The target was the SWIB/MDM2 domain of Arabidopsis thaliana zinc finger CCCH domain-containing protein 44.

Target sequence: APGDTSWATKELLEFVSFMKNGDTSVLSQFDVQGLLLDYIKKKNLRDPLQKSQVLCDQMLVKLFGKQRVGHFEMLKLLESHVLI

Starting nanobody binder, numbered sequentially: EVQLLESGGGLVQPGGSLRLSCAASGFTVSSSDMSWVRQAPGKGPEWVSGIGRRTGRTYYARSVKGRFTISRDNSKNTLYLQMNSLRAEDTAVYYCARDVFILLAYFDEDLSKYRGQGTLVTVSS

Predicted complex (target, then binder):
Amino acid sequence: APGDTSWATKELLEFVSFMKNGDTSVLSQFDVQGLLLDYIKKKNLRDPLQKSQVLCDQMLVKLFGKQRVGHFEMLKLLESHVLI
Amino acid sequence: EVQLLESGGGLVQPGGSLRLSCAASGFTVSSSDMSWVRQAPGKGPEWVSGIGRRTGRTYYARSVKGRFTISRDNSKNTLYLQMNSLRAEDTAVYYCARDVFILLAYFDEDLSKYRGQGTLVTVSS
Repeated sequence: APGDTSWATKELLEFVSFMKNGDTSVLSQFDVQGLLLDYIKKKNLRDPLQKSQVLCDQMLVKLFGKQRVGHFEMLKLLESHVLI
Repeated sequence: EVQLLESGGGLVQPGGSLRLSCAASGFTVSSSDMSWVRQAPGKGPEWVSGIGRRTGRTYYARSVKGRFTISRDNSKNTLYLQMNSLRAEDTAVYYCARDVFILLAYFDEDLSKYRGQGTLVTVSS
């Protein structure tokens, strides 16, 4: 089963599945960051007054565990979700 | 001491080609995620291309895909960017960077601690 070779945490796989219509094939960290950036842009989640901050919606709270996250902290948290 | 030295920039006409080089020392290029990042005058940094550490899988910003090719030569500890079909909007200082991610470049951060001094590419008719 795909789960016995998991490249990512459950939380990240759920996010990737959402973004790629169920496709959870292995991605590099560059690919994952690209998907995350597309999401942040589409949902307009960047704080307009503090552009280094992301205002997490329900989806990103599942991933990062915070309502508001700085981009360095977000990158660090994202790295913890990639297991390979 | 980690060092990155970019070279190969210059003046080129639209439609032309250039190959950039990045000589690395103090670490092995294949052990880090490596990127090319560019900064046009008066603008923030823009991530251009990346190559993954273990697998060597390559990645490109939408604006350069199909025109630019990133590669590395582990025996020379050197990263390359082949740039074809150059356009005026490609004019920028190009930096080789260790562990610079798409998100860092997007947020317009100071990337100087992750990159070399850069090489200027000017595309002008």

All structures and binding outcomes here were computed predictions, and none was measured.

## Mutant 1: D33T/F101L

In the starting binder, the first baseline, D33 in CDR1 hydrogen-bonded to target Q29 and touched F30, while F101 in CDR3 lay against target Q33 and L75. The predicted verdict on D33T/F101L was neutral for binding, so the baseline stayed. In a shifted pose, T33 kept only target F30, L101 met target L37, H71, M74 and L75, and binder R54 formed a salt bridge with target E79. These gains may have offset the lost hydrogen bond.

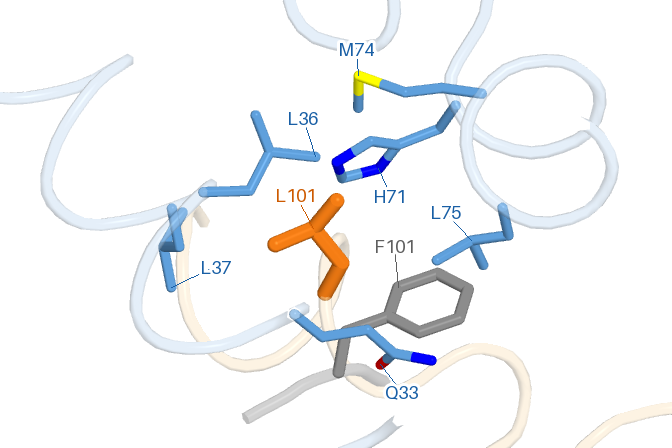
F101L near target L37, H71, M74 and L75, with the old binder laid onto the new pose, the old side chain gray, the new orange and target residues blue. Throughout, dashed lines are the polar contacts of just the one model drawn; the text counts only contacts that most of the models share.

## Mutant 2: F101L/L103N

F101L was next paired with a replacement of CDR3's L103, which rested on target L37 and M74. Predicted binding was far worse than the baseline's. No reliable pose emerged, but a polar amide probably suited that hydrophobic surface less well than leucine.

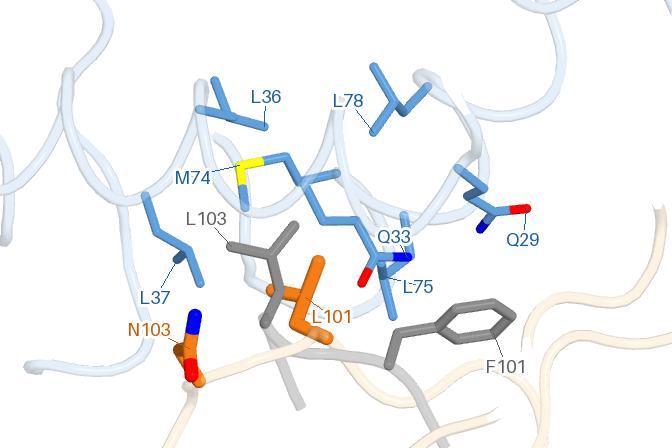
F101L/L103N near target Q33, L37, M74 and L75.

## Mutant 3: F101Y/E109S

In CDR3, F101 touched target Q33 and L75, while E109 had no stable partner. The F101Y/E109S mutant roughly kept its predicted affinity and was not adopted. Neither new residue held a contact, but the binder moved, its Y59 hydrogen-bonding to target Q29 and its D99 meeting target F30, perhaps in compensation.

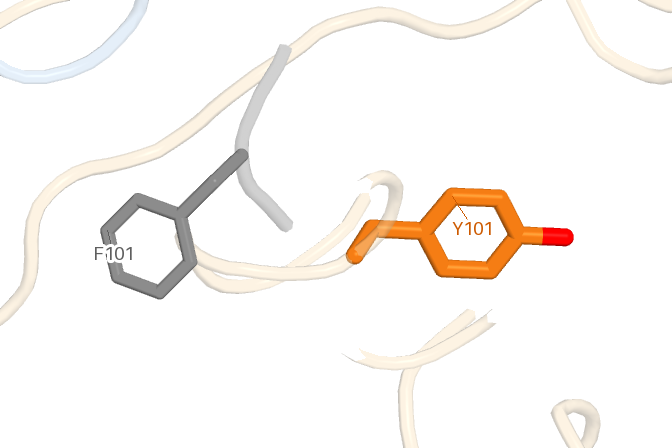
F101Y, with the old binder laid onto the new pose and no target residue close enough to draw.

## Mutant 4: Y59T/Y106E

Y59 in CDR2 leaned on target S28 and F30, and Y106 in CDR3 on target L37, K41 and R46. When evaluated, Y59T/Y106E hurt predicted binding. The complex could not be modelled confidently. Glutamate might have complemented the target's positive charges, but losing both aromatic rings apparently mattered more.

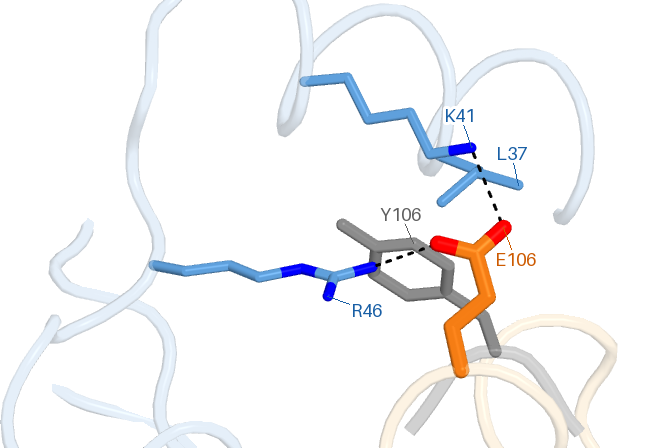
Y106E beside target L37, K41 and R46.

## Mutant 5: R57Y/F101N

R57 in CDR2 had no lasting contact, whereas binder F101 met target Q33 and L75. The computed verdict on R57Y/F101N was neutral, leaving the baseline unchanged. Y57 stayed free and N101 touched target Q33. In the altered pose, binder D33 lost its hydrogen bond to target Q29, while binder R62 gained a salt bridge to target D38. Position 101 seemed not to need a ring.

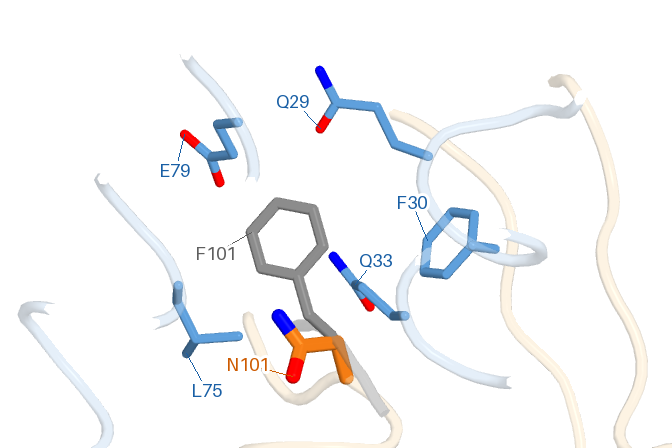
F101N near target Q29, F30, Q33 and L75.

## Mutant 6: I102N/L103Q

In CDR3, I102 grazed target L37, and L103 sat against target L37 and M74. Modelled binding after I102N/L103Q was worse than the baseline's. The pose was uncertain, though making both side chains polar plausibly weakened hydrophobic packing.

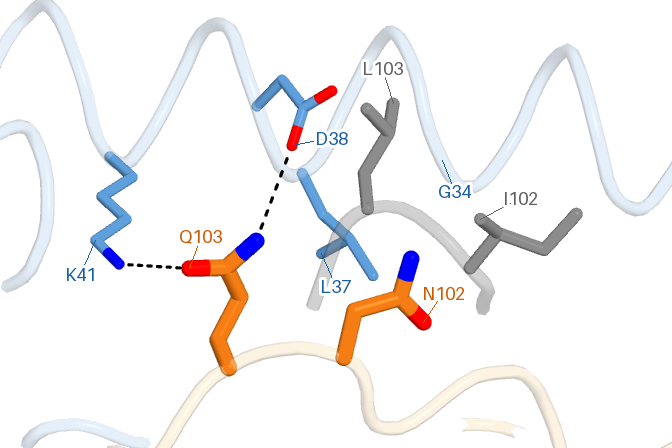
I102N/L103Q near target G34, L37, D38 and K41, with the old binder laid onto the new pose.

## Mutant 7: D33T/R54G

Binder D33 engaged target Q29 and F30, while R54 in CDR2 had no steady partner. The D33T/R54G mutant lost predicted affinity and gave no dependable pose. D33T had been tolerated in mutant 1, where R54 formed a salt bridge. Glycine may have removed that compensation or loosened the loop.

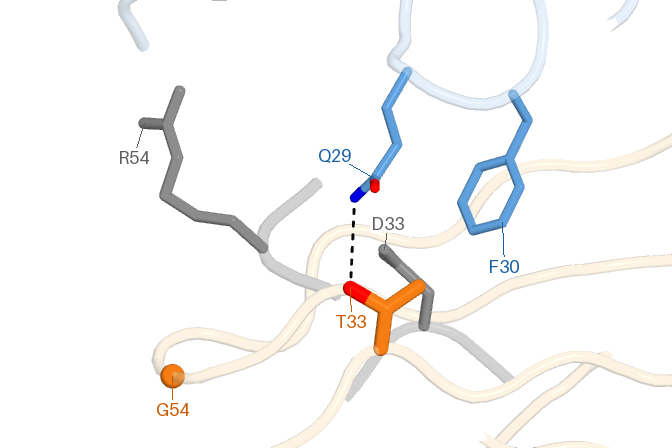
D33T/R54G with target Q29 and F30.

## Mutant 8: D99R/V100P

Early in CDR3, D99 made no stable contact and V100 only brushed target F30. D99R/V100P helped predicted binding and became the baseline. P100 nestled against target Q29, F30 and Q33, while R99 remained unengaged. The backbone of binder L103 gained a hydrogen bond to target Q33, although binder D33 lost its bond to target Q29. Proline restricts backbone rotation and may have steadied the loop, but neither replacement was tested alone.

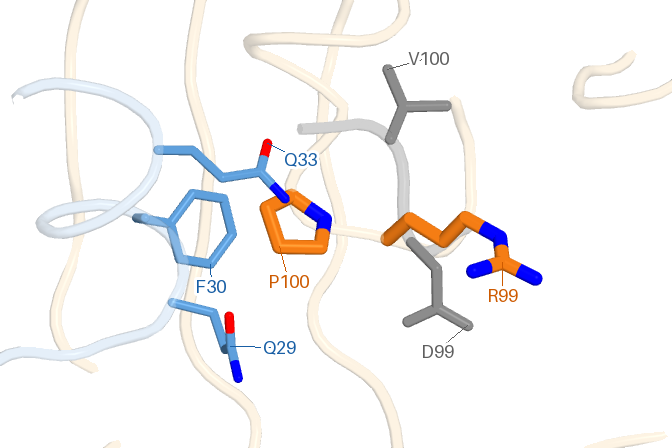
D99R/V100P near target Q29, F30 and Q33, with the old binder laid onto the new pose.

## Mutant 9: D33F/P100Y

Binder D33 now touched target F30, and binder P100 touched target Q29, F30 and Q33. D33F/P100Y was predicted to destabilize binding. F33 met target Q29 and Y100 reached as far as target L75, L78 and E79, but binder Y59 and I102 both left target F30. The larger rings probably disturbed the fit around it.

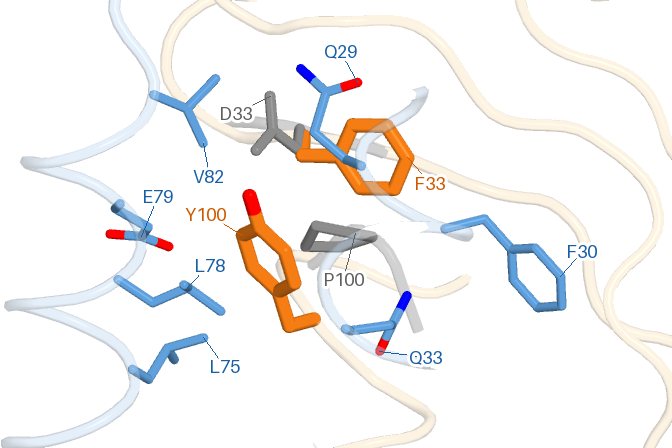
D33F/P100Y near target Q29, F30, Q33 and L75, with the old binder laid onto the new pose.

## Mutant 10: I102L/L104P

In CDR3, I102 contacted target F30, Q33 and L37, with a backbone hydrogen bond to Q33, and L104 covered target F72 and L75. Predicted binding after I102L/L104P fell far below the baseline's. No trustworthy pose was found, but proline may have distorted the loop here.

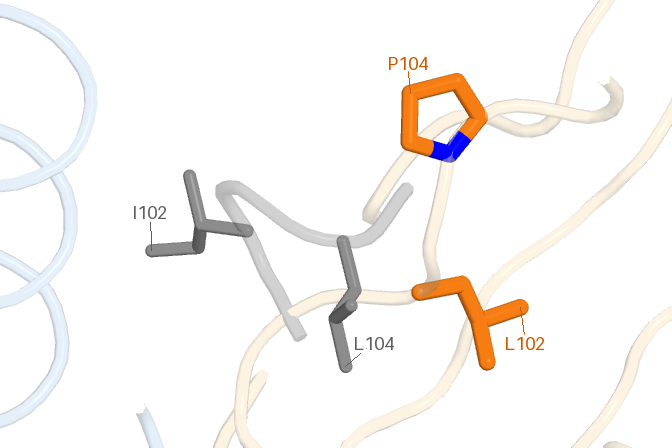
I102L/L104P, with the old binder laid onto the new pose and no target residue within drawing range.

## Mutant 11: G52D/L103I

G52 in CDR2 skimmed target F30. Binder L103 lay against target Q33, L37, M74 and L75, its backbone hydrogen-bonded to Q33. The G52D/L103I mutant gained greatly in predicted affinity and became the baseline.

D52 lightly touched target S28 and F30, and I103 kept leucine's packing partners while its backbone bond switched to target R46. New hydrogen bonds joined binder Y59 to target D31 and binder R53 to the backbone of target I84, although binder Y106 lost its packing. The beta-branched isoleucine may have stiffened CDR3, or aspartate may have repositioned CDR2; their shares could not be separated.

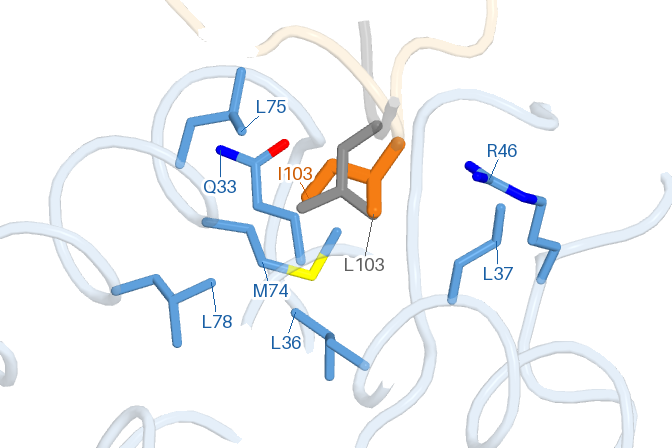
L103I among target Q33, L37, R46, M74 and L75.

## Mutant 12: I102L/I103N

Binder I102 contacted target F30 and Q33, and binder I103 lay on target Q33, L37, M74 and L75. I102L/I103N slightly hurt computed binding. L102 preserved its predecessor's contacts, whereas N103 packed only against target L37 and made a backbone hydrogen bond to target H71. New contacts from binder Y106 to target R46 and K51 may have softened the hydrophobic loss.

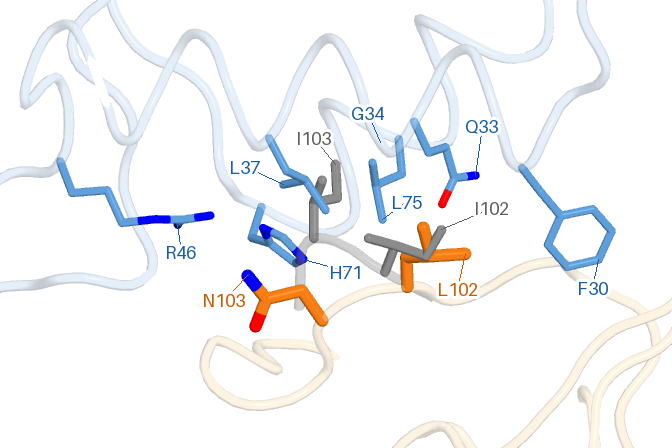
I102L/I103N near target F30, Q33, L37 and H71.

## Mutant 13: G50Y/I51W

G50 and I51 in CDR2 made only glancing contact with target F30. The predicted verdict on G50Y/I51W was strongly destabilizing for binding. Without a credible pose the cause was unclear, but two bulky rings could have crowded the interface or the nanobody's own fold.

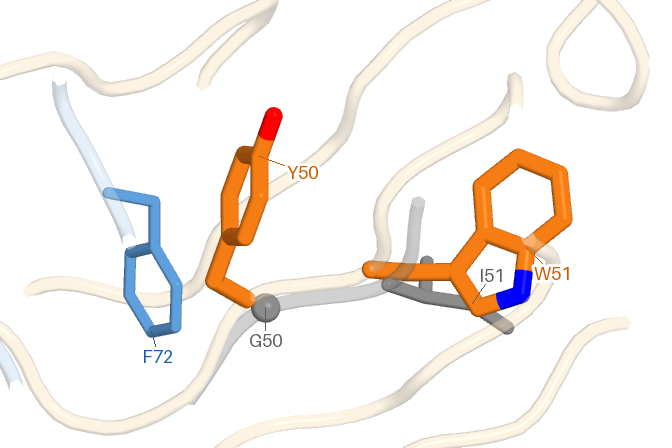
G50Y/I51W with target F72, the old binder laid onto the new pose.

## Mutant 14: F101L/K113G

In CDR3, F101 now rested on target L75, and K113 had no persistent contact. Expected binding after F101L/K113G was slightly better than the baseline's, and both replacements were carried forward. L101 merely grazed target Q33, and G113 had no partner. Elsewhere, binder I103 returned its backbone bond to target Q33, while binder L104 and Y106 regained target F72 and L37, respectively. The new residues' own contacts did not explain the gain, which may have come from the loop resettling.

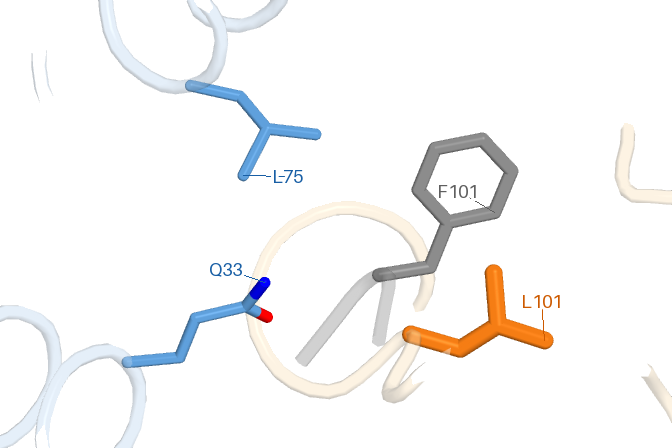
F101L beside target Q33 and L75.

## Mutant 15: L104M/Y106F

Binder L104 touched target F72 and L75, and binder Y106 touched target L37, K41 and R46. The L104M/Y106F mutant roughly kept its modelled affinity, and the baseline stood. M104 retained only target L75, while F106 preserved the tyrosine's contacts, suggesting that the ring mattered more than the hydroxyl.

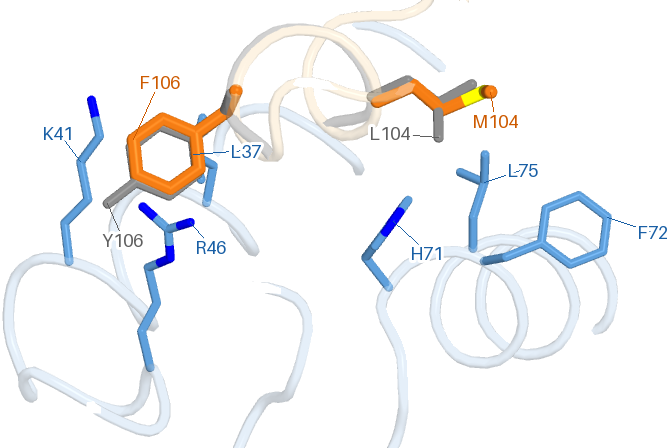
L104M/Y106F near target L37, K41, R46, F72 and L75.

## Mutant 16: I103Y/F107Q

Binder I103 fitted against target Q33, L36 and M74, and F107 in CDR3 sat among target R46, S52, V54, H71 and M74. I103Y/F107Q severely hurt predicted binding. The binder shifted, leaving Y103 against target L37, with a backbone bond to target H71, and Q107 against target F72. Tyrosine was possibly too large for its site, and glutamine too polar to replace a phenyl ring.

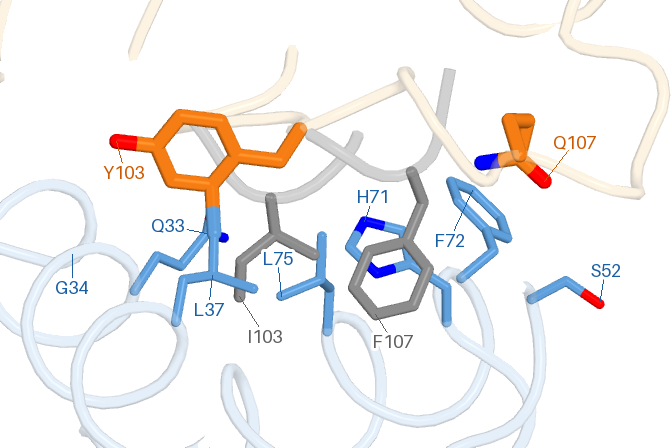
I103Y/F107Q near target L37, S52, H71 and F72.

## Mutant 17: D33Y/E109I

Binder D33 touched target F30, while binder E109 by now hydrogen-bonded to target H71 and leaned on F72. The computed verdict on D33Y/E109I was destabilizing for binding. Y33 contacted target Q29 and F30, but I109 held nothing. Losing glutamate's hydrogen bond was a plausible cause, although a ring at 33 had also accompanied the decline in mutant 9.

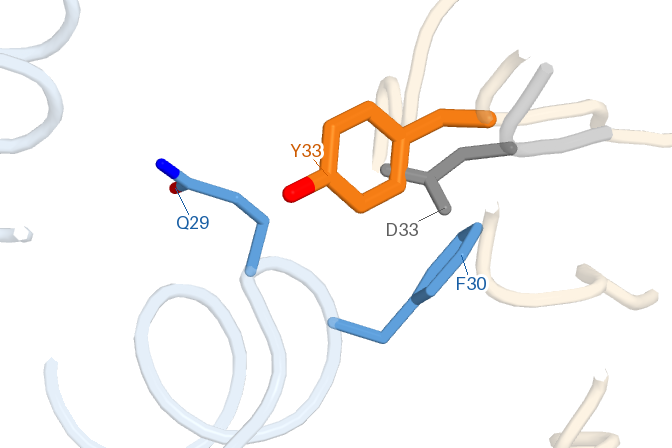
D33Y beside target Q29 and F30.

## Mutant 18: I103N/F107L

Binder I103 and F107 shared target M74, with the former also on target Q33 and L36 and the latter in the pocket around target V54. Predicted binding after I103N/F107L was worse than the baseline's. In a displaced pose, N103 met target L37 and H71, L107 scarcely reached target H71 and F72, and binder L104 lost its packing. Since I103N had cost little in mutant 12, leucine may have filled the pocket poorly, though the backgrounds differed.

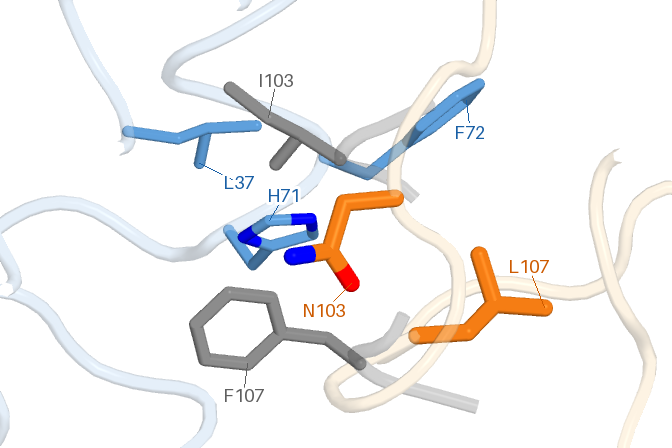
I103N/F107L near target L37, H71 and F72, with the old binder laid onto the new pose.

## Mutant 19: R99H/F107H

Binder R99 had no steady partner, while binder F107 occupied the pocket lined by target V54, H71 and M74. The R99H/F107H mutant lost much of its predicted affinity. The pose changed: H99 touched target L75, H107 held no contact, and binder R57 lost its salt bridge to target D31. Histidine's smaller, more polar ring was probably a poor match for the pocket, though R99H may have contributed.

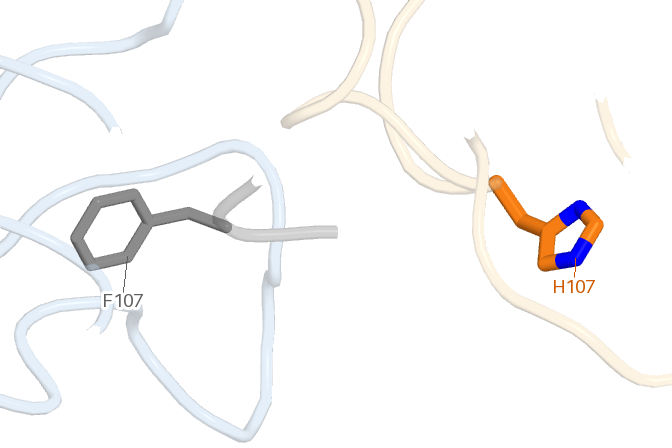
F107H, with the old binder laid onto the new pose and no target residue near enough to show.

## What the predictions favored

Mutant 14 ranked highest, with predicted binding far better than the starting binder's and a confidently modelled interface. It carried G52D/D99R/V100P/F101L/L103I/K113G.

Final sequence: EVQLLESGGGLVQPGGSLRLSCAASGFTVSSSDMSWVRQAPGKGPEWVSGIDRRTGRTYYARSVKGRFTISRDNSKNTLYLQMNSLRAEDTAVYYCARRPLIILAYFDEDLSGYRGQGTLVTVSS

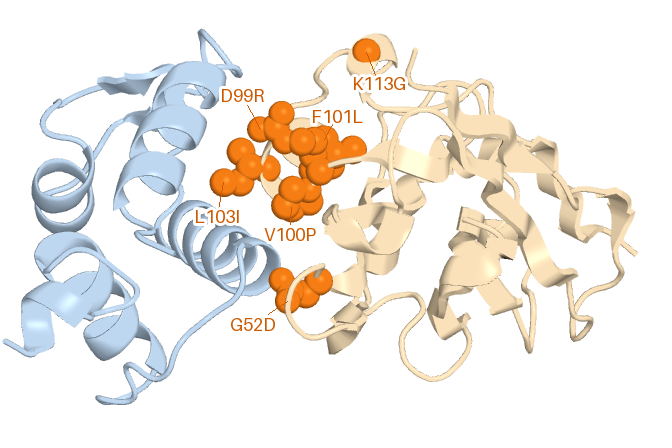
The whole final complex, with the target pale blue, the binder pale orange and side chains that differ from the start as orange spheres.

The predictions favored a largely hydrophobic CDR3: proline at 100 against target Q29, F30 and Q33, aliphatic side chains at 102 to 104 across target F30, L36, F72, M74 and L75, tyrosine or phenylalanine at 106, and phenylalanine at 107 in the pocket around target V54. The backbone at 102 and 103 hydrogen-bonded to target Q33, while position 101 tolerated varied side chains.

Binder D33, framework W47, D52 and Y59 surrounded target F30. Polar partners completed the interface, with binder R57 pairing with target D31, binder Y59 with target S28 and D31, and binder E109 with target H71.

Because replacements came in pairs, individual preferences remained inferences. The predictions disfavored mutants with bulky rings at binder positions 33, 50, 51 or 100, polar side chains at 103, proline at 104, loss of the rings at both 59 and 106, or any tested substitute for F107.